# Shaping an antibody interface on a cupin domain

The target was a bacterial cupin type-2 domain-containing protein, of which this sequence may represent a single domain. The site was a surface of strands and connecting loops, mixing acidic, basic and nonpolar side chains.

Target sequence: MTEGAMRLQAMATLLMENDRVRVWRYDFEPGAETGWHVHGHEYVITTLTDCALVLELPDGERRESFIPSGSAYSRPKGTEHNVINGGPAPMSFVEVELKDA

Starting antibody Fv: VH: EVQLQESGPSLVKPSQTLSLTCSVTGDSVSKYAWSWIRKFPGNKLEYMGYINRIGSANYHPSLKSRISITRDTSKNQYYLQLNSVTTEDTATYYCARYSLKYWGQGTSVTVSS VL: DIVLTQSPATLSVTPGDSVSLSCRASQSIEDYLHWYQQKSHESPRLLIKYATESISGIPSRFSGSGSGTDFTLSINSVETEDFGMYFCQQGDGPYSTFGGGTKLEIK

A model of the two together, with the target as the first chain:
Amino acid sequence: MTEGAMRLQAMATLLMENDRVRVWRYDFEPGAETGWHVHGHEYVITTLTDCALVLELPDGERRESFIPSGSAYSRPKGTEHNVINGGPAPMSFVEVELKDA
Amino acid sequence: EVQLQESGPSLVKPSQTLSLTCSVTGDSVSKYAWSWIRKFPGNKLEYMGYINRIGSANYHPSLKSRISITRDTSKNQYYLQLNSVTTEDTATYYCARYSLKYWGQGTSVTVSS
Amino acid sequence: DIVLTQSPATLSVTPGDSVSLSCRASQSIEDYLHWYQQKSHESPRLLIKYATESISGIPSRFSGSGSGTDFTLSINSVETEDFGMYFCQQGDGPYSTFGGGTKLEIK
């Protein structure tokens, strides 16, 4: 790729925040990614669409995962990765960060 | 093949700093994330922390105030420092690649006066 | 912290037996559960990642099952080289925890 080999970025929209949670919506075009990050809080993901994830991991490996629409799961504080939409369709999920008490 | 080997003192006095080195061969330290794990007497394993591909470290919260993980990419090594040790830090210390598929042989460290 | 409870603490078997080792999590961890073997004077050896995924170079007699809170490592027809400690691990990274282990020993 020569003309600005541009990495597609996911769109993060802050939905609400209080003293216990911070809630984001992420929208990914095919191939879009969050970028490398470390989660400062335990968090819950709820899927709004089917999500065909490609996770880039700290050891340089990738994990592919398919999460159906309407699913939920949580990940611990300190999770470090890059999240990529590996599928052909747009995907969306909500991330609920759980603040320390 | 990726190989890891721990080195450092086998005996450290309380209140001193434990310093260990992990030497990596078969690939570059800068390509991956690298972890330190320890095994206490009684077969209890504890994940201590890791250093990522860009040189930033992440630690278990219980150790955060006294642990440091660093690297030297020119020597293909990464390091553990654990400050203010007590007898409760007596353990076998392992270096490992982040996925924990590749482990060093382990080095036994006793903290005793 | 997420607590992993492994049972039994010790399992005595004869080579050729098939066995199951249990790991139970204090809360759902989905499939973020890994299994390790550690023999005397050796480093841990990854057997199964993400509850059920095989690892290249690990004998096919080792398999994993479960999700959520209840996980099982199965060894089909135990061989003499299989005796040792077995640990489960939840999660990846610095908040990861390990179970207390199951000792597999010759009867």

All structures here were modelled, and every verdict on binding rests on a computed interface score rather than an experiment. H: and L: mark the antibody's heavy and light chains, each numbered sequentially, while target residues have no prefix. Each design was built from and compared with the best so far, called the reference.

Initially, the heavy chain's binding loops (CDRs) met P58, D59, E61 and E80. The light chain faced R63 and the stretch from Y73 to G78.

## CDR-L3 and the heavy-chain loops

The first design combined H:Y98G with L:Y95Q and was far inferior by the score. H:Y98, in CDR-H3, had rested against P58 and D59, and L:Y95, in CDR-L3, against K77 and G78. No reliable binding arrangement emerged without them. Removing two broad rings may have cost too much contact surface, and glycine may also have loosened its loop.

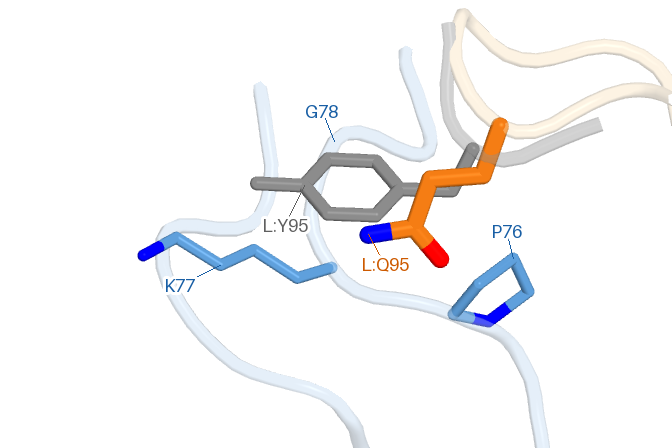
L:Y95Q is shown near P76, K77 and G78, with the old side chain gray, the new one orange and target residues blue. In every panel, a dashed line is a polar contact in that particular model; a bond that most other predictions lack is treated as absent in the text.

H:N58D with H:S99D also scored far below the reference. H:N58, in CDR-H2, had only grazed V38 and E80, whereas H:S99 had hydrogen-bonded to D59. The new complex could not be modelled with confidence. Both substitutions put negative charge where acidic target residues had been nearby, making repulsion a plausible cause.

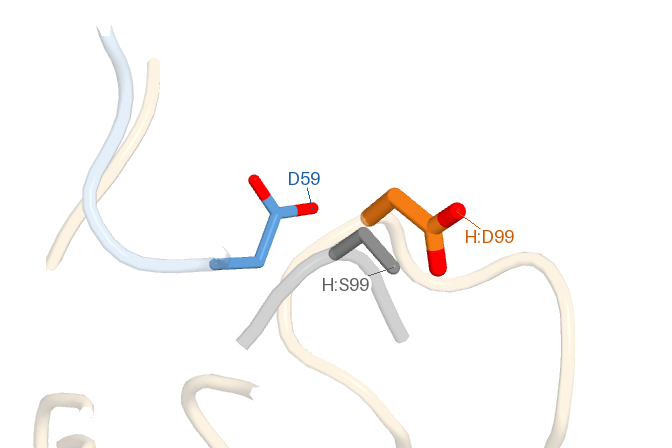
H:S99D is shown beside D59.

Pairing H:N58Y with L:Y95R gave a far superior design, which became the reference. The larger H:Y58 packed against V38, and H:A33 moved its backbone hydrogen bond from P58 to D59. L:R95 gave up the tyrosine's packing and lay near the similarly charged K77, which by itself looked unfavorable. The new ring may have helped, but the contacts did not fully explain so large a gain.

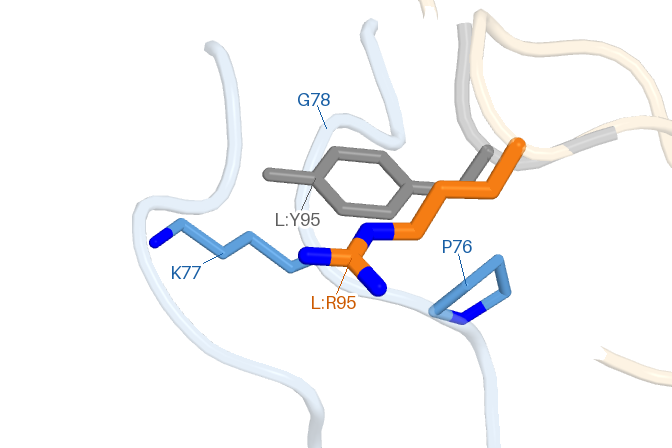
L:Y95R is shown with P76, K77 and G78.

Adding L:G91D and L:P94Y, both in CDR-L3, produced a superior score, and both were kept. Where glycine had scarcely reached R75, L:D91 formed a salt bridge and a backbone hydrogen bond. L:Y94 lay against P76 and K77, replacing the proline's contact with G78.

The antibody also shifted. H:Y50 now bonded to the G78 backbone, and H:R53 met W36 and paired with E80, while H:A33 lost its hold on P58 and D59. Charge pairing, added ring surface and repositioning could all have contributed.

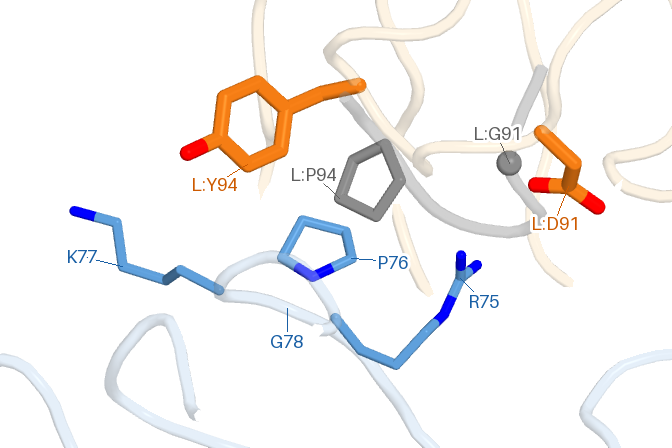
L:P94Y and L:G91D are shown along R75, P76, K77 and G78.

With H:Y58F and L:E30D, the score was essentially unchanged, so the reference stood. H:Y58 had by now settled against K77 and G78, and phenylalanine did the same, suggesting that the hydroxyl was dispensable. In CDR-L1, the shorter L:D30 retained little of the glutamate's contact with Y73, at no evident net cost.

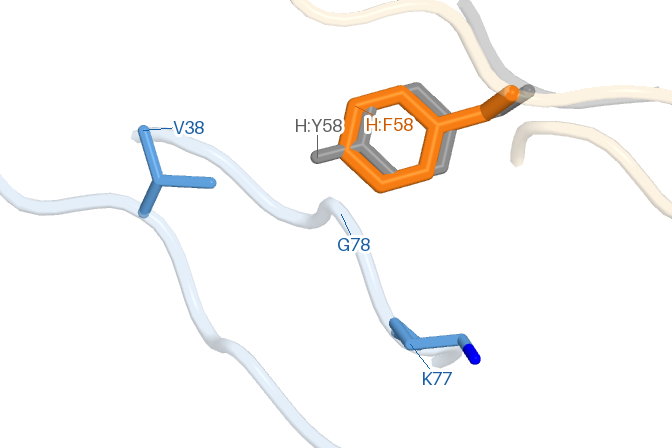
H:Y58F is shown near V38, K77 and G78.

## The light chain opposite R63 and P76

The design carrying L:D31F and L:G93A was far inferior. L:D31 had formed a salt bridge with R63, which phenylalanine could not supply, while L:G93 had been at the fringe of R75 and P76. No dependable placement was found. The missing charge may have mattered, but so might the added bulk or reduced flexibility in CDR-L3.

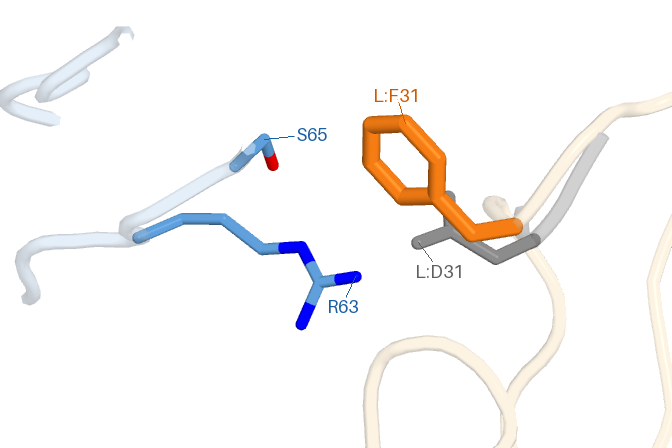
L:D31F is shown near R63 and S65.

L:D92S together with L:R95D likewise proved far inferior by the score. Both original residues had packed on P76, and in the shifted reference L:R95 also paired with E42. The variant's orientation was left uncertain. Reversing the charge at L:95 would turn that attraction into repulsion, a likely penalty, although the serine's effect was not separated from it.

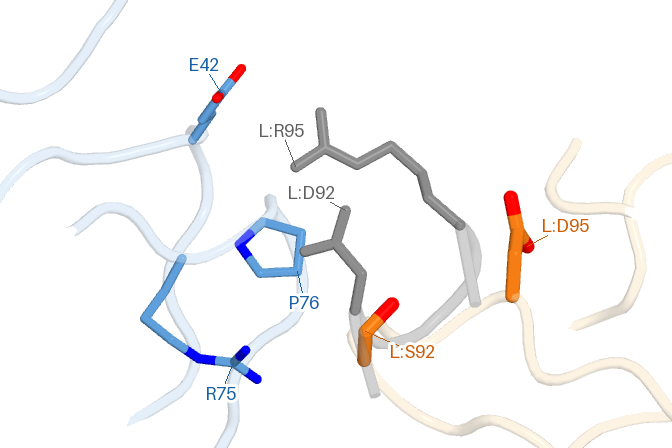
L:D92S and L:R95D are shown with E42, R75 and P76.

## The heavy chain from D59 to E80

Substituting H:Y32L in CDR-H1 and H:S99Y in CDR-H3 made the design far inferior. Leucine still touched D59, and the new tyrosine packed on P58 and D59, but the serine's hydrogen bonds to D59 disappeared. Light-chain contacts with Y73 and P76 were lost too. Extra bulk at H:99 seemed a poor exchange for a small, well-placed hydrogen bond donor.

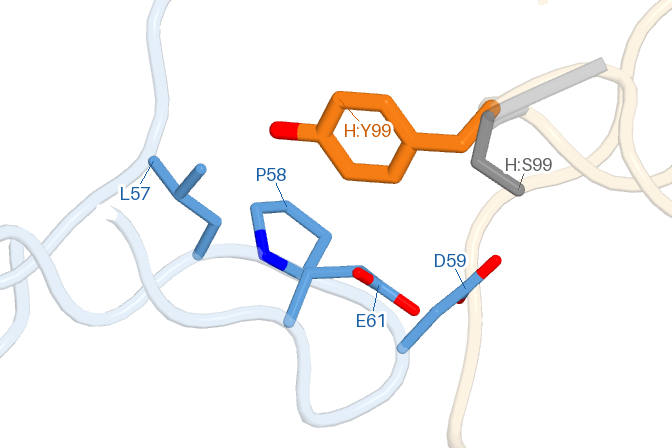
H:S99Y is shown among L57, P58, D59 and E61.

A far inferior score also followed H:Y32V with H:Y58R. Valine maintained contact with D59, but H:R58 left K77 and G78 and only brushed V38 and E80. Although H:A33 regained P58, the salt bridges from H:R53 to E80 and from H:R97 to D59 broke. Arginine may have been a poor replacement for a flat ring beside the positive K77.

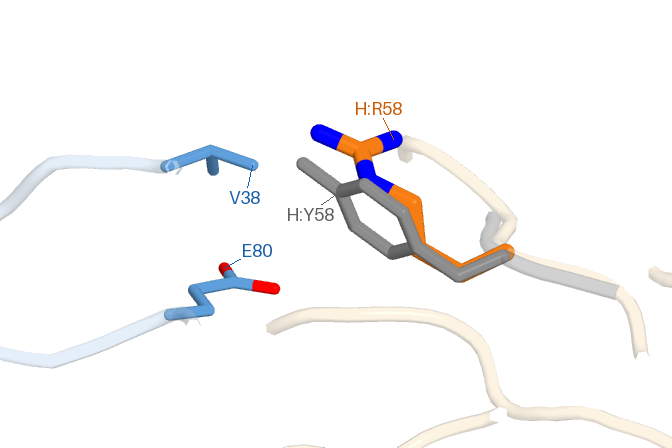
H:Y58R is shown near V38 and E80, with the old binder overlaid on the new pose.

H:Y32I and H:Y50N made another design that was far inferior to the reference. The two tyrosines had supplied packing on D59 and a hydrogen bond to the G78 backbone, respectively. No convincing complex was predicted. Asparagine can form hydrogen bonds, but it may have been too short to span the same gap.

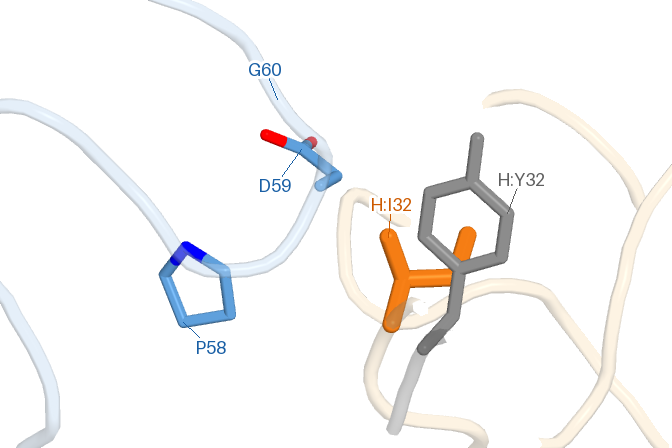
H:Y32I is shown near P58, D59 and G60.

Two CDR-H2 substitutions, H:Y50W and H:R53K, were inferior by the score. Tryptophan packed against G78 but lacked the tyrosine's hydrogen bond, and lysine stayed on W36 but no longer paired with E80. Some new contacts appeared elsewhere, while others with K77 and P76 lapsed. Preserving aromatic character and charge apparently did not preserve the geometry these polar interactions needed.

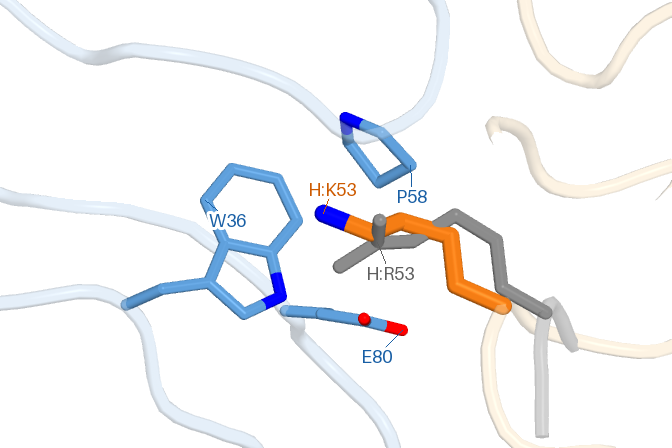
H:R53K is shown with W36, P58 and E80.

## Around R75, D59 and R63

L:D91P with L:Y94R was far inferior. The aspartate had held R75 through its charge and a backbone hydrogen bond, and the tyrosine had covered P76 and K77. The variant could not be placed reliably. Proline has neither a charge nor a backbone NH, and arginine would bring positive charge to an already basic stretch, so either could have been responsible.

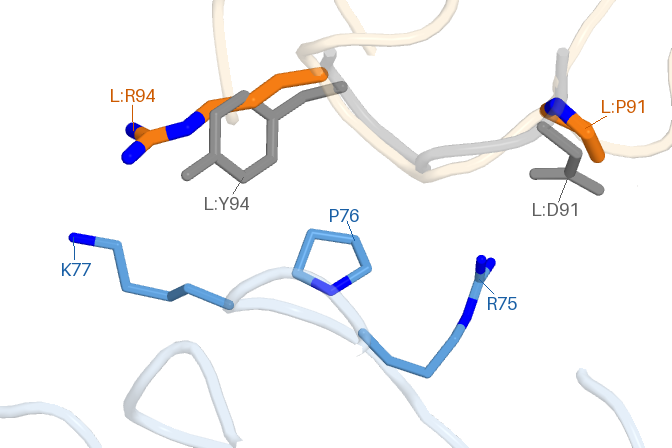
L:Y94R and L:D91P are shown near R75, P76 and K77, with the variant overlaid on the earlier design's pose.

The score for H:R97T with L:G93D was inferior to that of the reference. Threonine still touched D59 but could not reproduce the arginine's salt bridge, while L:D93 added packing on P76. The heavy chain gained contacts with P58 and G60 and lost bonds to G78 and E80. The new packing seemingly did not repay the lost polar interactions.

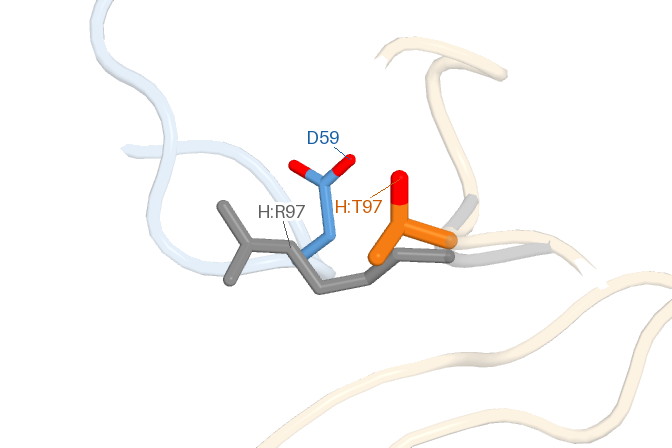
H:R97T is shown beside D59, with the old binder overlaid on the new pose.

In CDR-L1, L:E30I and L:Y32H yielded an inferior design. Isoleucine reached I67 as well as Y73, and histidine kept the packing on R75 while adding a hydrogen bond to it. These apparent gains did not explain the decline.

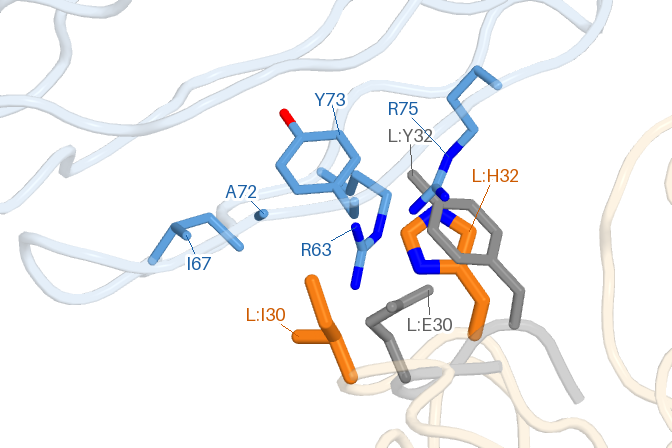
L:E30I and L:Y32H are shown with R63, I67, A72, Y73 and R75.

Combining H:Y98F with L:Y50E, in CDR-L2, was far inferior by the score. H:F98 packed on P58 and D59, where the tyrosine had lately made little contact. L:E50 stayed against R63 and added a salt bridge, but packing on K77 by H:Y58 and L:Y94, and on D59 by H:S99, was lost. The new acid lay near E61 and E64, which may have offset its attraction to R63.

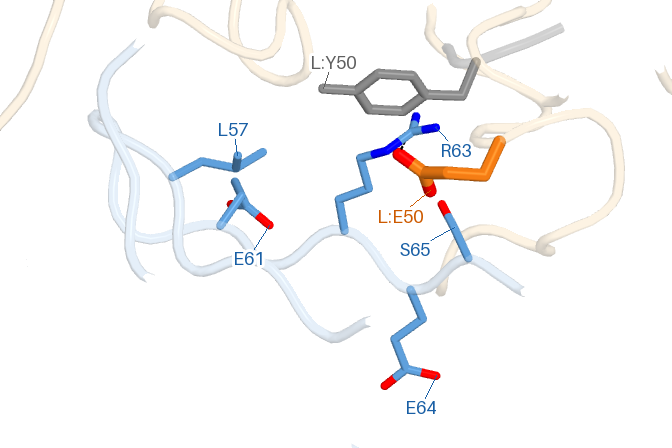
L:Y50E is shown among L57, E61, R63, E64 and S65.

## CDR-L1, CDR-L2 and the loop at P58

The design with H:S56T, L:Y32M and L:Y50N was superior and became the reference. H:56 made no consistent target contact with either side chain. The flexible L:M32 packed on Y73, whereas the tyrosine had lain on R75. L:N50 retained R63 and added packing and a hydrogen bond to the backbone of E64.

The heavy chain gained contacts with P58 and G60, although the L:D31 salt bridge to R63 was lost. A neutral amide may have suited the mixed charges of R63 and E64, but its contribution was not isolated.

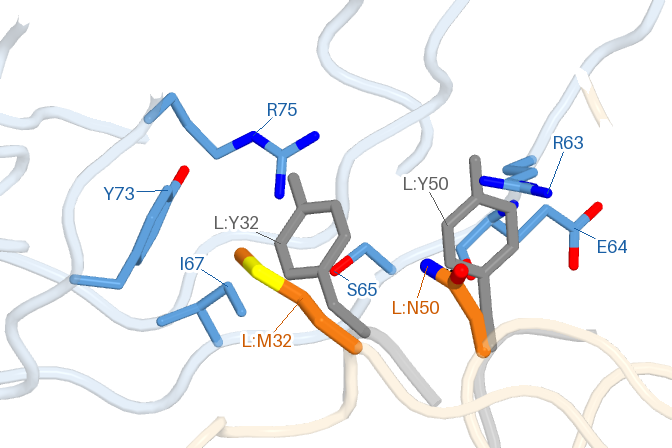
L:Y50N and L:Y32M are shown with R63, E64, S65, I67, Y73 and R75, with the old binder overlaid on the new pose.

H:Y32W with H:Y98Q scored as far inferior. In the new reference, both tyrosines had packed on P58 and D59, with H:Y32 also reaching G60. Tryptophan lost G60, and glutamine only skimmed P58. H:A33 and H:R97 lost backbone hydrogen bonds to this loop, suggesting a poorer fit that contacts regained elsewhere could not offset.

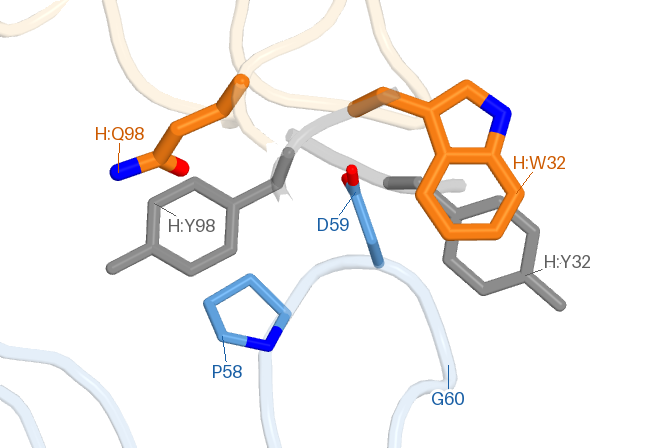
H:Y32W and H:Y98Q are shown around P58, D59 and G60.

H:Y32K paired with L:E30Y was superior by the score, and both were retained. Lysine touched only D59, a suitable neighbor for a positive charge, though no salt bridge was seen. L:Y30 extended the glutamate's contacts with I67 and Y73 to S71 and A72, and hydrogen-bonded to the A72 backbone. L:R95 also gained a bond to S74. The tyrosine's combination of broad surface and hydrogen bonding offered a plausible, though unproven, explanation.

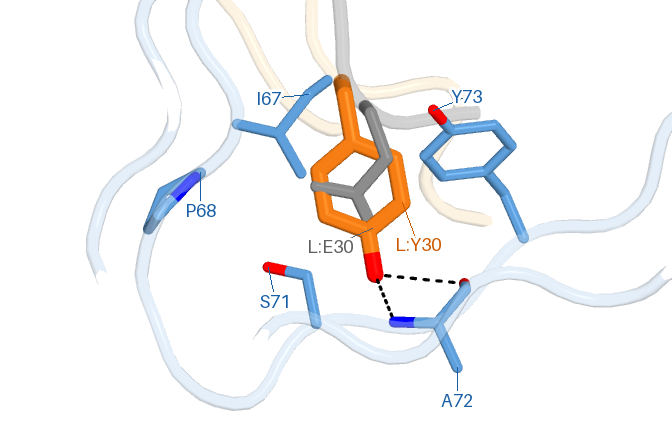
L:E30Y is shown with I67, P68, S71, A72 and Y73.

## The interface as a whole

That design was the best overall, far superior to the start by the score, and its interface was predicted with confidence. It carried H:Y32K, H:S56T, H:N58Y, L:E30Y, L:Y32M, L:Y50N, L:G91D, L:P94Y and L:Y95R.

Final antibody Fv: VH: EVQLQESGPSLVKPSQTLSLTCSVTGDSVSKKAWSWIRKFPGNKLEYMGYINRIGTAYYHPSLKSRISITRDTSKNQYYLQLNSVTTEDTATYYCARYSLKYWGQGTSVTVSS VL: DIVLTQSPATLSVTPGDSVSLSCRASQSIYDMLHWYQQKSHESPRLLIKNATESISGIPSRFSGSGSGTDFTLSINSVETEDFGMYFCQQDDGYRSTFGGGTKLEIK

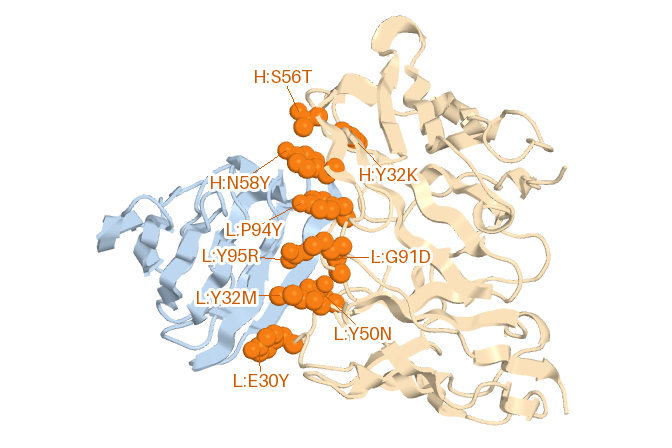
The final complex is shown with the target pale blue, the binder pale orange and side chains that differ from the start as orange spheres.

Because substitutions came in groups, preferences at single positions remained inferences. The predictions favored charges matched to each patch: H:R97 and H:K101 at the acidic D59–E61 loop, H:R53 at E80, and L:R95 at E42. Opposite the target's arginines they favored acids, with L:D91 finally pairing with R63 and L:D92 with R75.

They also favored rings at H:58, H:98, L:30 and L:94, against G78, P58, Y73 and P76 respectively, with methionine at L:32 beside Y73. Hydrogen bonding fell to a small serine at H:99, a long-reaching tyrosine at H:50 and a neutral amide at L:50. H:32 accepted tyrosine or lysine, whereas every design with a nonpolar replacement there was inferior.

The predictions argued against acid or bulk at H:99, charge at H:58, acid at L:50 or L:95, and removal of the side chains that paired with D59, R75 and E80. A new contact was a poor guide on its own, since several designs gained one while losing their fit elsewhere.